Scientist: How does the starting nanobody sit on its target, a DUF1934 domain-containing protein from Eubacteriales? Both chains are numbered sequentially, without an antibody numbering scheme.

Target: MEKILIEIKGTQRYGKDTDVTELTTFGTIRDDGVAYIIRYKEELEEPEESVTVTVRVNKDESAVEMTRSGRSHASLLIERSKRHLCNYGTEFGNMLMGVYGRDIEADIENGRFDFEYDIDFNGAVASQNKVRLSFYKTAQ

Starting nanobody: QVQLVESGGGLVQAGGSLRLSCAASGFTIENLPMAWYRQAPGKEREWVAAIISGNGNTKYADSVKGRFTISRDNAKNTVYLQMNSLKPEDTAVYYCYVGVWREYWGQGTQVTVSA

Predicted starting complex, target first:
């Protein structure tokens, strides 16, 4: 397990509207032989609330598993050119999301992972998403 | 820039009614899960009504079931909470919520129900 500085850029398109988020934080990266596993926390504006994000990127670029744990829990399986039903757990109920993987790039040499996916509910597209993770080893 | 702006709160006598509105801008609410939460003084924030994505069904907390109705107007990009038969226990700040991967909250609107 290795400490890294991570820059996360997320782009969410909701119909014709776009929301862009950027976060710079510290986290960890691990290599388990099959995938790279990045873990970091998102600090919310309410200090008592934080979200743990785990991103598992297969080295062969076939799939990304992305888990976000907080008040709501989401676990996304993003597989190139496939749609998976994923659980979205909330305080008011559990829902099924369709997650369709569009593209996955795992550039470990340049410390950059990029992936694109669509989220739908019952076949109606809710958002189109792009994520860029840029990371750097911290000096010790 | 995603924004949720609540309105329609105020002071009302017990037994009365209010309708809260949550206007969304910077995104389209159609097909997204949406909810109303409330927070009374000294208590934790709790959900009260939700539109469940996937089929458009609604759910209500037991404390408001039969009295509150959540609805959505996609043309106005707005979610409503109709609150009837209000009780002093309904006094709280009411928050609009939407979220899947990213969670968005409004700033809240105060509802005060006097005896």
């Amino acid at each position: 397990m290795e400490k890294i500085l991570i820059e996360i850029k997320g782009t969410q398109r909701y119909g014709k509207d776009t929301d862009v988020t950027e976060l710079t934080t510290f986290g960890t990266i691990r290599d388990d032989g099959v995938a790279y596993i990045i873990r970091y926390k998102e600090e919310l504006e309410e200090p008592e609330e934080s979200v743990t994000v785990t991103v598992r990127v297969n080295k062969d670029e076939s799939a990304v598993e992305m888990t976000r744990s907080g008040r709501s829990h989401a676990s996304l399986l993003i597989e190139r050119s496939k749609r998976h039903l994923c659980n979205y757990g909330t305080e008011f109920g559990n829902m099924l999301m369709g997650v369709y993987g569009r593209d996955i790039e795992a550039d470990i040499e340049n410390g950059r992972f990029d992936f694109e996916y669509d989220i739908d509910f019952n076949g109606a597209v809710a958002s189109q998403n792009k994520v860029r993770l840029s990371f750097y080893k911290t000096a010790q | 820039q995603v924004q949720l702006v609540e309105s329609g709160g105020g002071l009302v006598q017990a037994g009365g009614s209010l309708r809260l509105s949550c206007a969304a801008s910077g995104f389209t609410i159609e097909n997204l899960p949406m909810a109303w939460y409330r927070q009374a003084p000294g208590k934790e924030r709790e959900w009260v009504a939700a539109i469940i994505s996937g089929n458009g069904n609604t759910k209500y907390a037991d404390s408001v079931k039969g009295r509150f109705t959540i609805s959505r107007d996609n043309a106005k990009n707005t979610v409503y909470l109709q609150m009837n038969s209000l009780k002093p226990e309904d006094t709280a700040v009411y928050y609009c919520y939407v979220g899947v991967w990213r969670e968005y909250w409004g700033q809240g609107t105060q509802v005060t129900v006097s005896a």

Colleague: Binder Ala35, Trp47, Ala50, Ile52 and Tyr97 surround target loop residue Phe92, while binder Pro33 and Val100 meet target Phe121. In CDR3, Trp101 lies across target strands and Tyr104 hydrogen-bonds to target Tyr14 and Asp19. All structures and outcomes here are computed predictions, not measurements. Each candidate is compared with its parent, the best design so far.

Scientist: I can only afford substitutions that improve binding. Does Ser53Pro qualify?

Colleague: It does: predicted binding rises sharply, making this the parent. Both residues touch target Phe121, but proline's nonpolar ring may suit that aromatic surface better and stiffen CDR2.

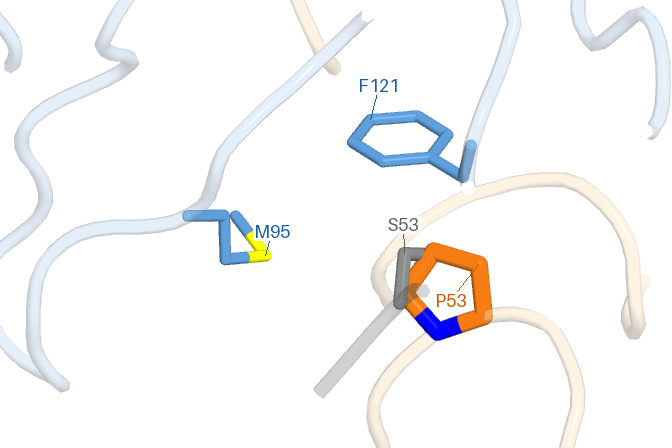
Ser53Pro near target Met95 and Phe121, with the old side chain gray, the new orange and target residues blue. Throughout, dashed lines are the polar contacts of just the one model drawn; the discussion ignores those that don't recur across predictions.

Scientist: Do Pro53Ile, Gly99Ile and Val100Asp together destabilize the association?

Colleague: Yes, severely, in the prediction. Ile53 and Ile99 pack against the target, but Asp100 trades valine's contacts with target Met97 and Phe121 for Tyr14. Charge beside that hydrophobic patch is one plausible cost.

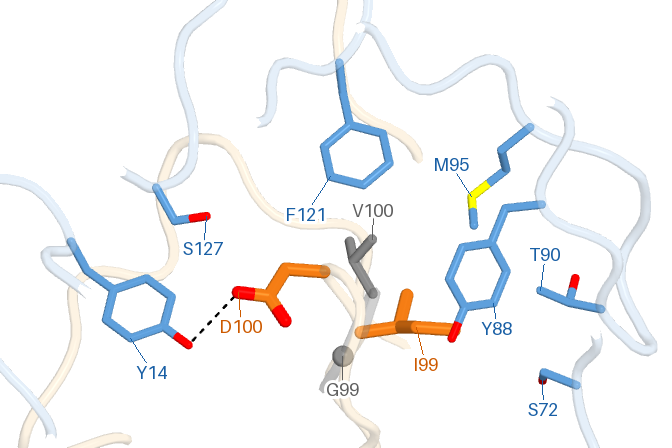
Val100Asp and Gly99Ile near target Tyr14, Tyr88 and Phe121.

Scientist: Is Pro33Trp with Gly99Gln tighter or looser than the parent?

Colleague: Much looser, as predicted, with no reliable pose. The parent's Pro33 nestles against target Phe92, Met95 and Phe121, and Gly99 grazes Tyr88. Larger residues may not fit.

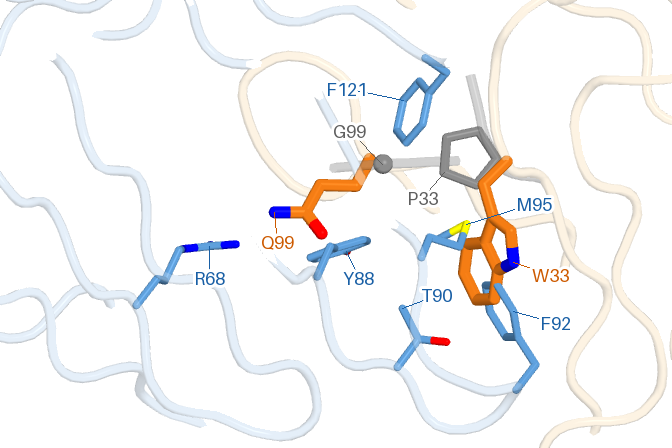
Pro33Trp and Gly99Gln laid onto the parent's pose, near target Tyr88, Phe92 and Phe121.

Scientist: Classify Ala50Leu with Pro53Ile: affinity-enhancing, affinity-reducing or neutral?

Colleague: Strongly reducing, by prediction, and the placement is uncertain. Leucine might crowd target Phe92, which Ala50 touches, and the favorable proline is gone too.

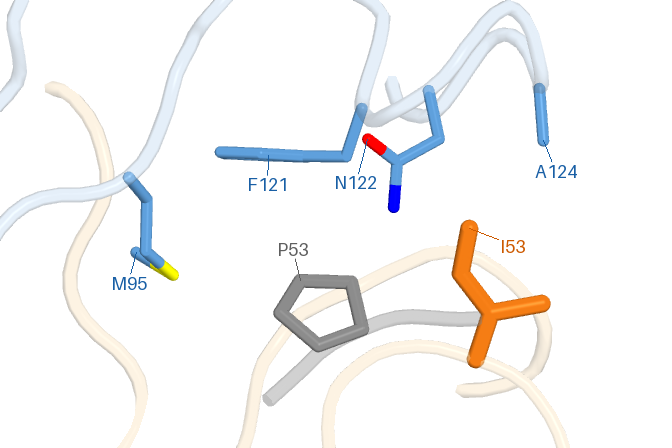
Pro53Ile near target Met95 and Phe121.

Scientist: Do Ala35Val, Lys59Ala and Gly99Asp earn a place in my budget?

Colleague: No, predicted binding plunges, with no trustworthy pose. Ala35 packs against target Phe92, and Lys59 donates a hydrogen bond to its backbone, which alanine's side chain cannot. Any of the substitutions could be responsible.

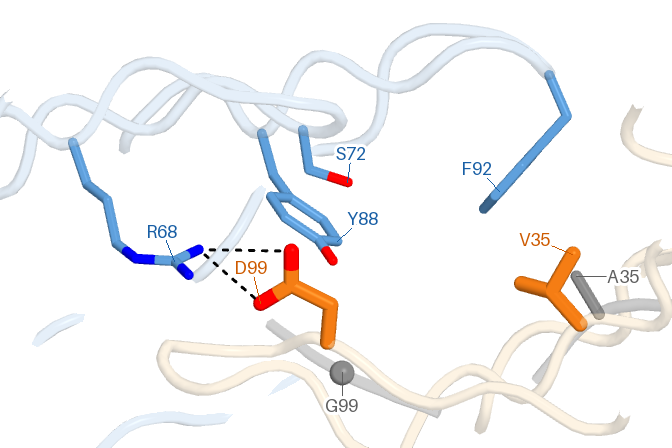
Gly99Asp and Ala35Val near target Tyr88 and Phe92.

Scientist: Do Met34Pro, Gly54Ala and Gly99Ala make the complex less stable?

Colleague: Yes, much less in the model. These positions hardly touch the target before or after, yet binder Tyr97 loses its contacts with target Tyr88 and Phe92. Restricting the backbone may displace neighboring residues.

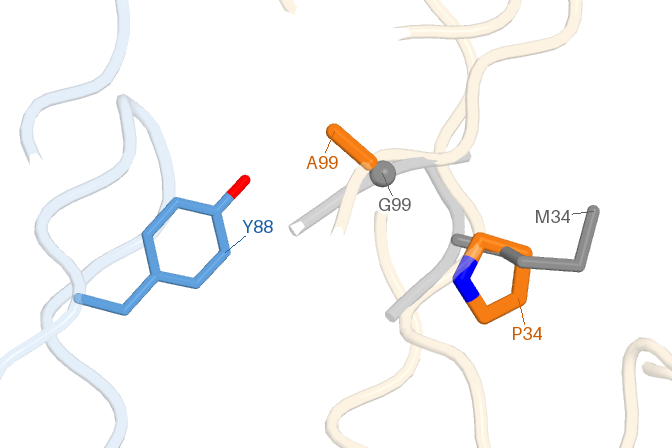
Gly99Ala and Met34Pro, with target Tyr88.

Scientist: Tighter or looser with Thr28Gln and Lys59Arg?

Colleague: Tighter, by prediction, so both carry forward. Position 28 has no steady contact either way. Arg59 keeps the hydrogen bond to target Phe92's backbone and adds Asn94's. Arginine's multiple donors may explain the gain, though neither substitution is isolated.

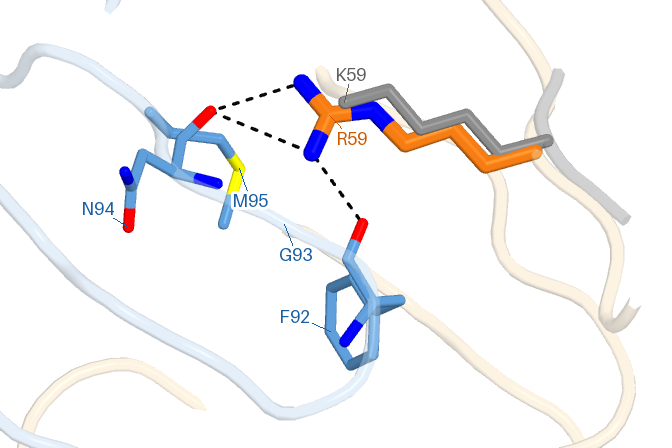
Lys59Arg beside target Phe92 and Asn94.

Scientist: How would you classify Gly26Asn with Arg102Gly?

Colleague: Strongly affinity-reducing, as computed. Asn26 only grazes target Asp17, while Gly102 gives up arginine's packing against target Gln12 and Thr21. Glycine may also loosen CDR3.

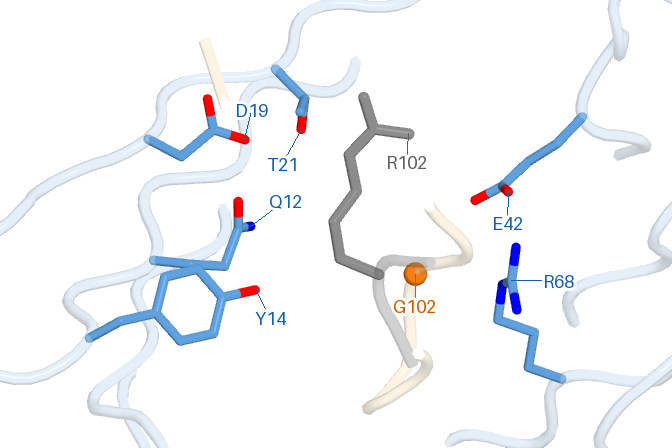
Arg102Gly near target Gln12, Thr21 and Arg68.

Scientist: Does Tyr104His qualify as an improvement?

Colleague: No, predicted binding is about flat, so the parent stays. Histidine loses the hydrogen bonds to target Tyr14 and Asp19. Binder Arg102 gains a salt bridge to target Glu42, perhaps compensating.

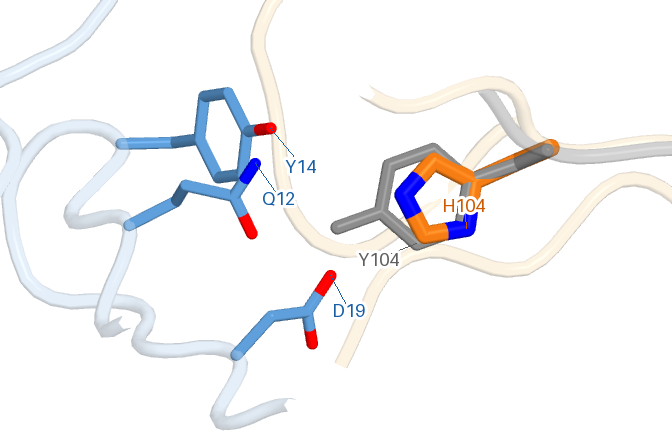
Tyr104His near target Tyr14 and Asp19.

Scientist: Does Pro33Ile destabilize the association?

Colleague: Yes, greatly, in the prediction. Isoleucine keeps target Met95 and Phe121 and adds Tyr88 and Phe92, but binder Ile52 loses target Phe92 and Arg59 loses target Asn94. Proline's compact shape probably lets its neighbors seat properly.

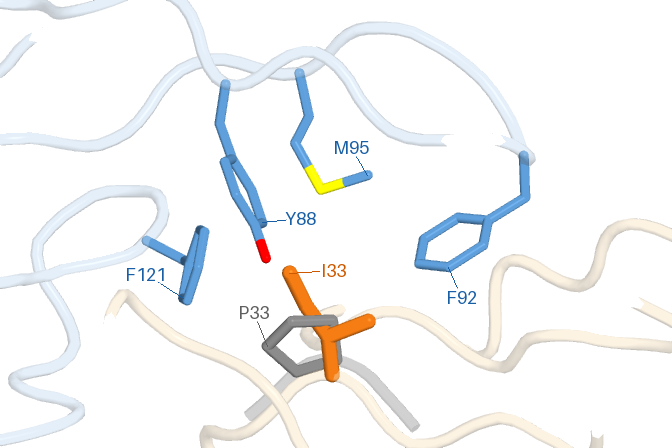
Pro33Ile among target Tyr88, Phe92, Met95 and Phe121.

Scientist: Is Arg59Tyr with Tyr97Trp tighter or looser?

Colleague: Predicted to be far looser. Trp97 adds target Tyr88 to its Phe92 contact, but Tyr59 loses both hydrogen bonds to that loop's backbone, which may be the larger effect.

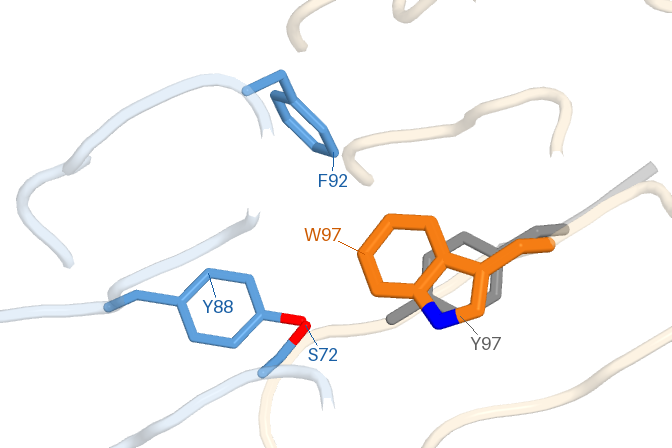
Tyr97Trp near target Tyr88 and Phe92.

Scientist: Which class fits Pro53Val, Arg59His and Tyr104Phe together?

Colleague: Strongly affinity-reducing in the model, with no dependable pose. The proline against target Phe121, the arginine reaching the Phe92 loop and the hydroxyl near target Asp19 all disappear, so their effects cannot be separated.

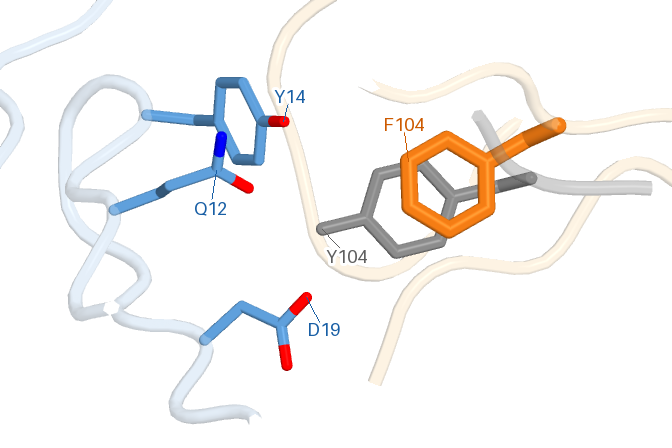
Tyr104Phe near target Tyr14 and Asp19.

Scientist: Is Gly99Pro worth my budget?

Colleague: No, predicted binding goes down. Proline keeps the backbone hydrogen bond to target Tyr88 and adds packing against Phe92, but binder Val100 loses target Tyr88 and Met97. Glycine's flexibility may help CDR3 settle.

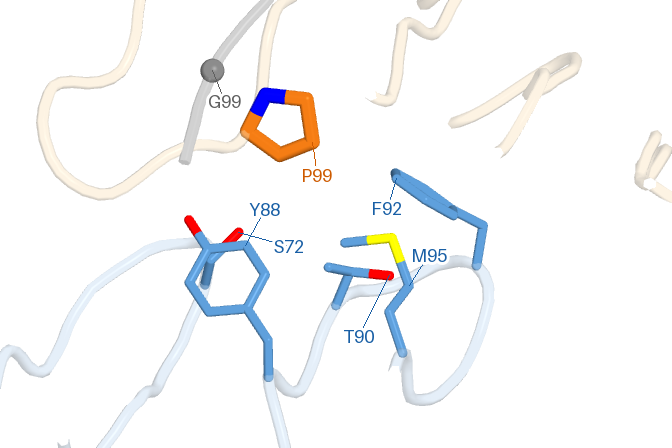
Gly99Pro near target Tyr88 and Phe92.

Scientist: Do Leu32Met, Arg59Tyr and Tyr97Leu make the complex less stable?

Colleague: Yes, far less, as modelled. Met32 retains leucine's contacts, but Tyr59 swaps hydrogen bonding for packing against target Phe92, and Leu97 no longer reaches that ring. The grip on this loop seems to suffer.

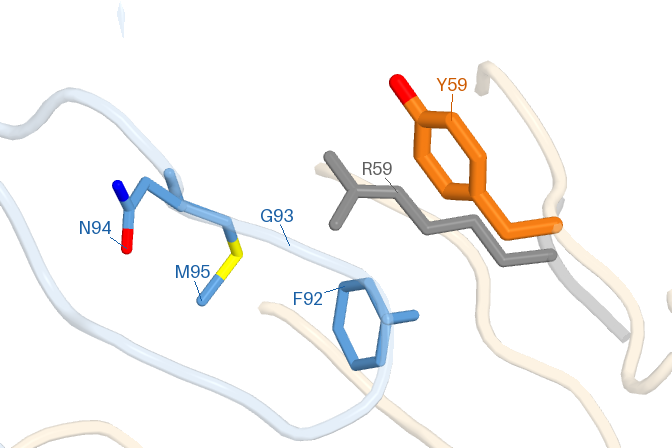
Arg59Tyr beside target Phe92 and Asn94.

Scientist: Tighter or looser with Leu32Ile, Ile52Leu and Arg102Lys?

Colleague: Much looser, by prediction. Leu52 and Lys102 keep their predecessors' partners, while Ile32 loses target Tyr14. Side-chain branching may matter, but the contacts don't fully explain so large a drop.

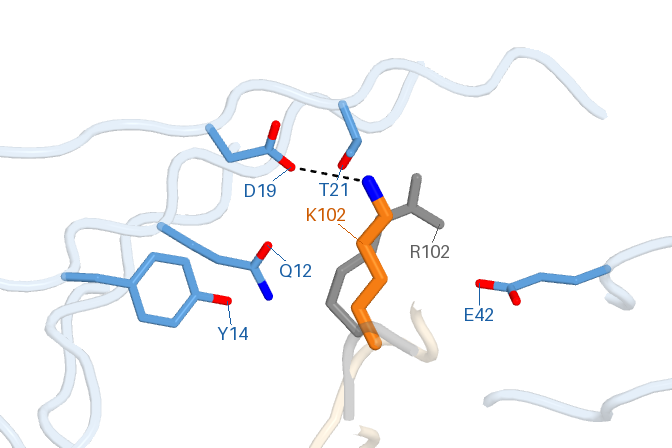
Arg102Lys near target Gln12 and Thr21.

Scientist: Classify Ala50Leu with Val100Ile.

Colleague: Strongly affinity-reducing, as computed. Leu50 still touches target Phe92, but binder Ile52 loses it. Ile100 keeps target Ile119 and Phe121, loses Met97, and trades packing on Tyr88 for a backbone hydrogen bond. Extra bulk may crowd these sites.

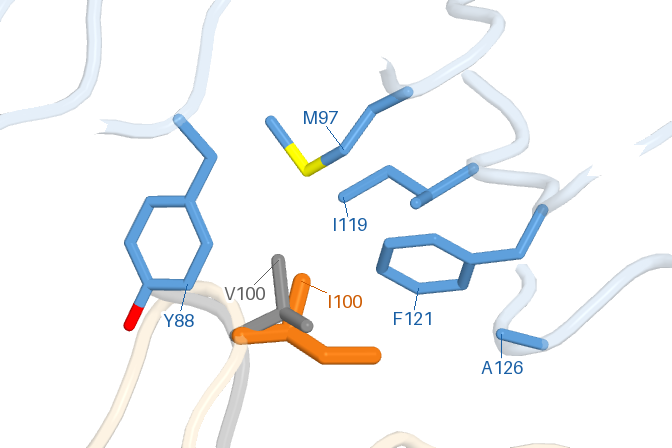
Val100Ile among target Tyr88, Met97, Ile119 and Phe121.

Scientist: Do Phe27Met, Tyr97Trp and Arg102Ile together qualify for my budget?

Colleague: They do: predicted binding rises, and all carry forward. Met27 keeps target Tyr14 and adds a backbone hydrogen bond to Asp17, while binder Gln28 now pairs with target Tyr14's backbone. Trp97 spans target Tyr88 and Phe92, and Ile102 retains target Gln12. No substitution is isolated, but tryptophan's presence here suggests Arg59Tyr drove the earlier pair's loss.

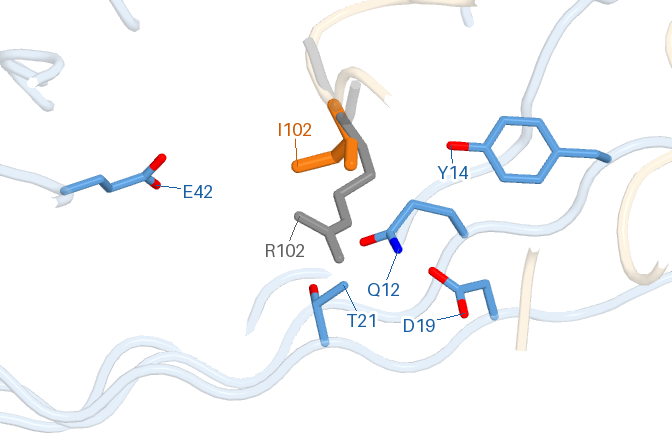
Arg102Ile near target Gln12 and Thr21.

Scientist: Which design comes out best overall?

Colleague: That one, combining Phe27Met, Thr28Gln, Ser53Pro, Lys59Arg, Tyr97Trp and Arg102Ile. It has a confidently modelled interface and is predicted to bind far better than the start.

Final nanobody: QVQLVESGGGLVQAGGSLRLSCAASGMQIENLPMAWYRQAPGKEREWVAAIIPGNGNTRYADSVKGRFTISRDNAKNTVYLQMNSLKPEDTAVYYCWVGVWIEYWGQGTQVTVSA

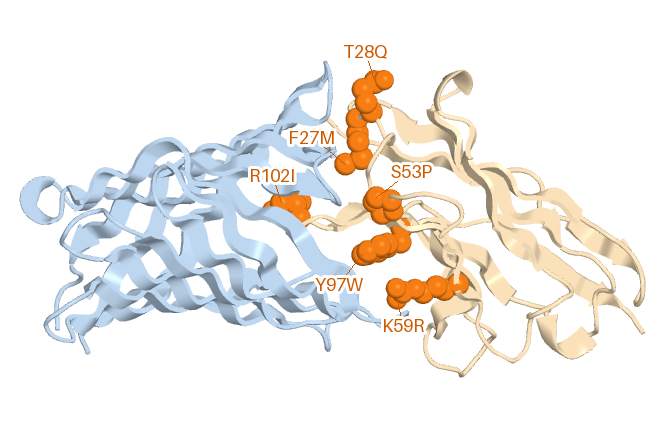
The final complex, with the target pale blue, the binder pale orange and the substituted side chains as orange spheres.

Scientist: So what does this target want from a binder?

Colleague: The predictions favor a snug pocket around target Phe92: small Ala35 and Ala50, hydrophobic Trp47 and Ile52, an aromatic at 97, and Arg59 donating to the target loop's backbone. Against target Phe121 they favor compact nonpolar Pro33, Pro53 and Val100, with Gly99 beside target Tyr88. The prolines and glycine have the clearest support, from single substitutions.

Binder Trp101 lies across the target strands throughout, though it is never varied. Binder Met27, Gln28 and Leu32 engage the region around target Tyr14. Binder position 104 tolerates histidine, and 102 need not be charged.

The predictions discourage replacing binder Pro33 or Gly99 and, less certainly, adding bulk at 35 or 50, charge at 100, or a ring at 59. An added contact seems to help little if it unseats its neighbors.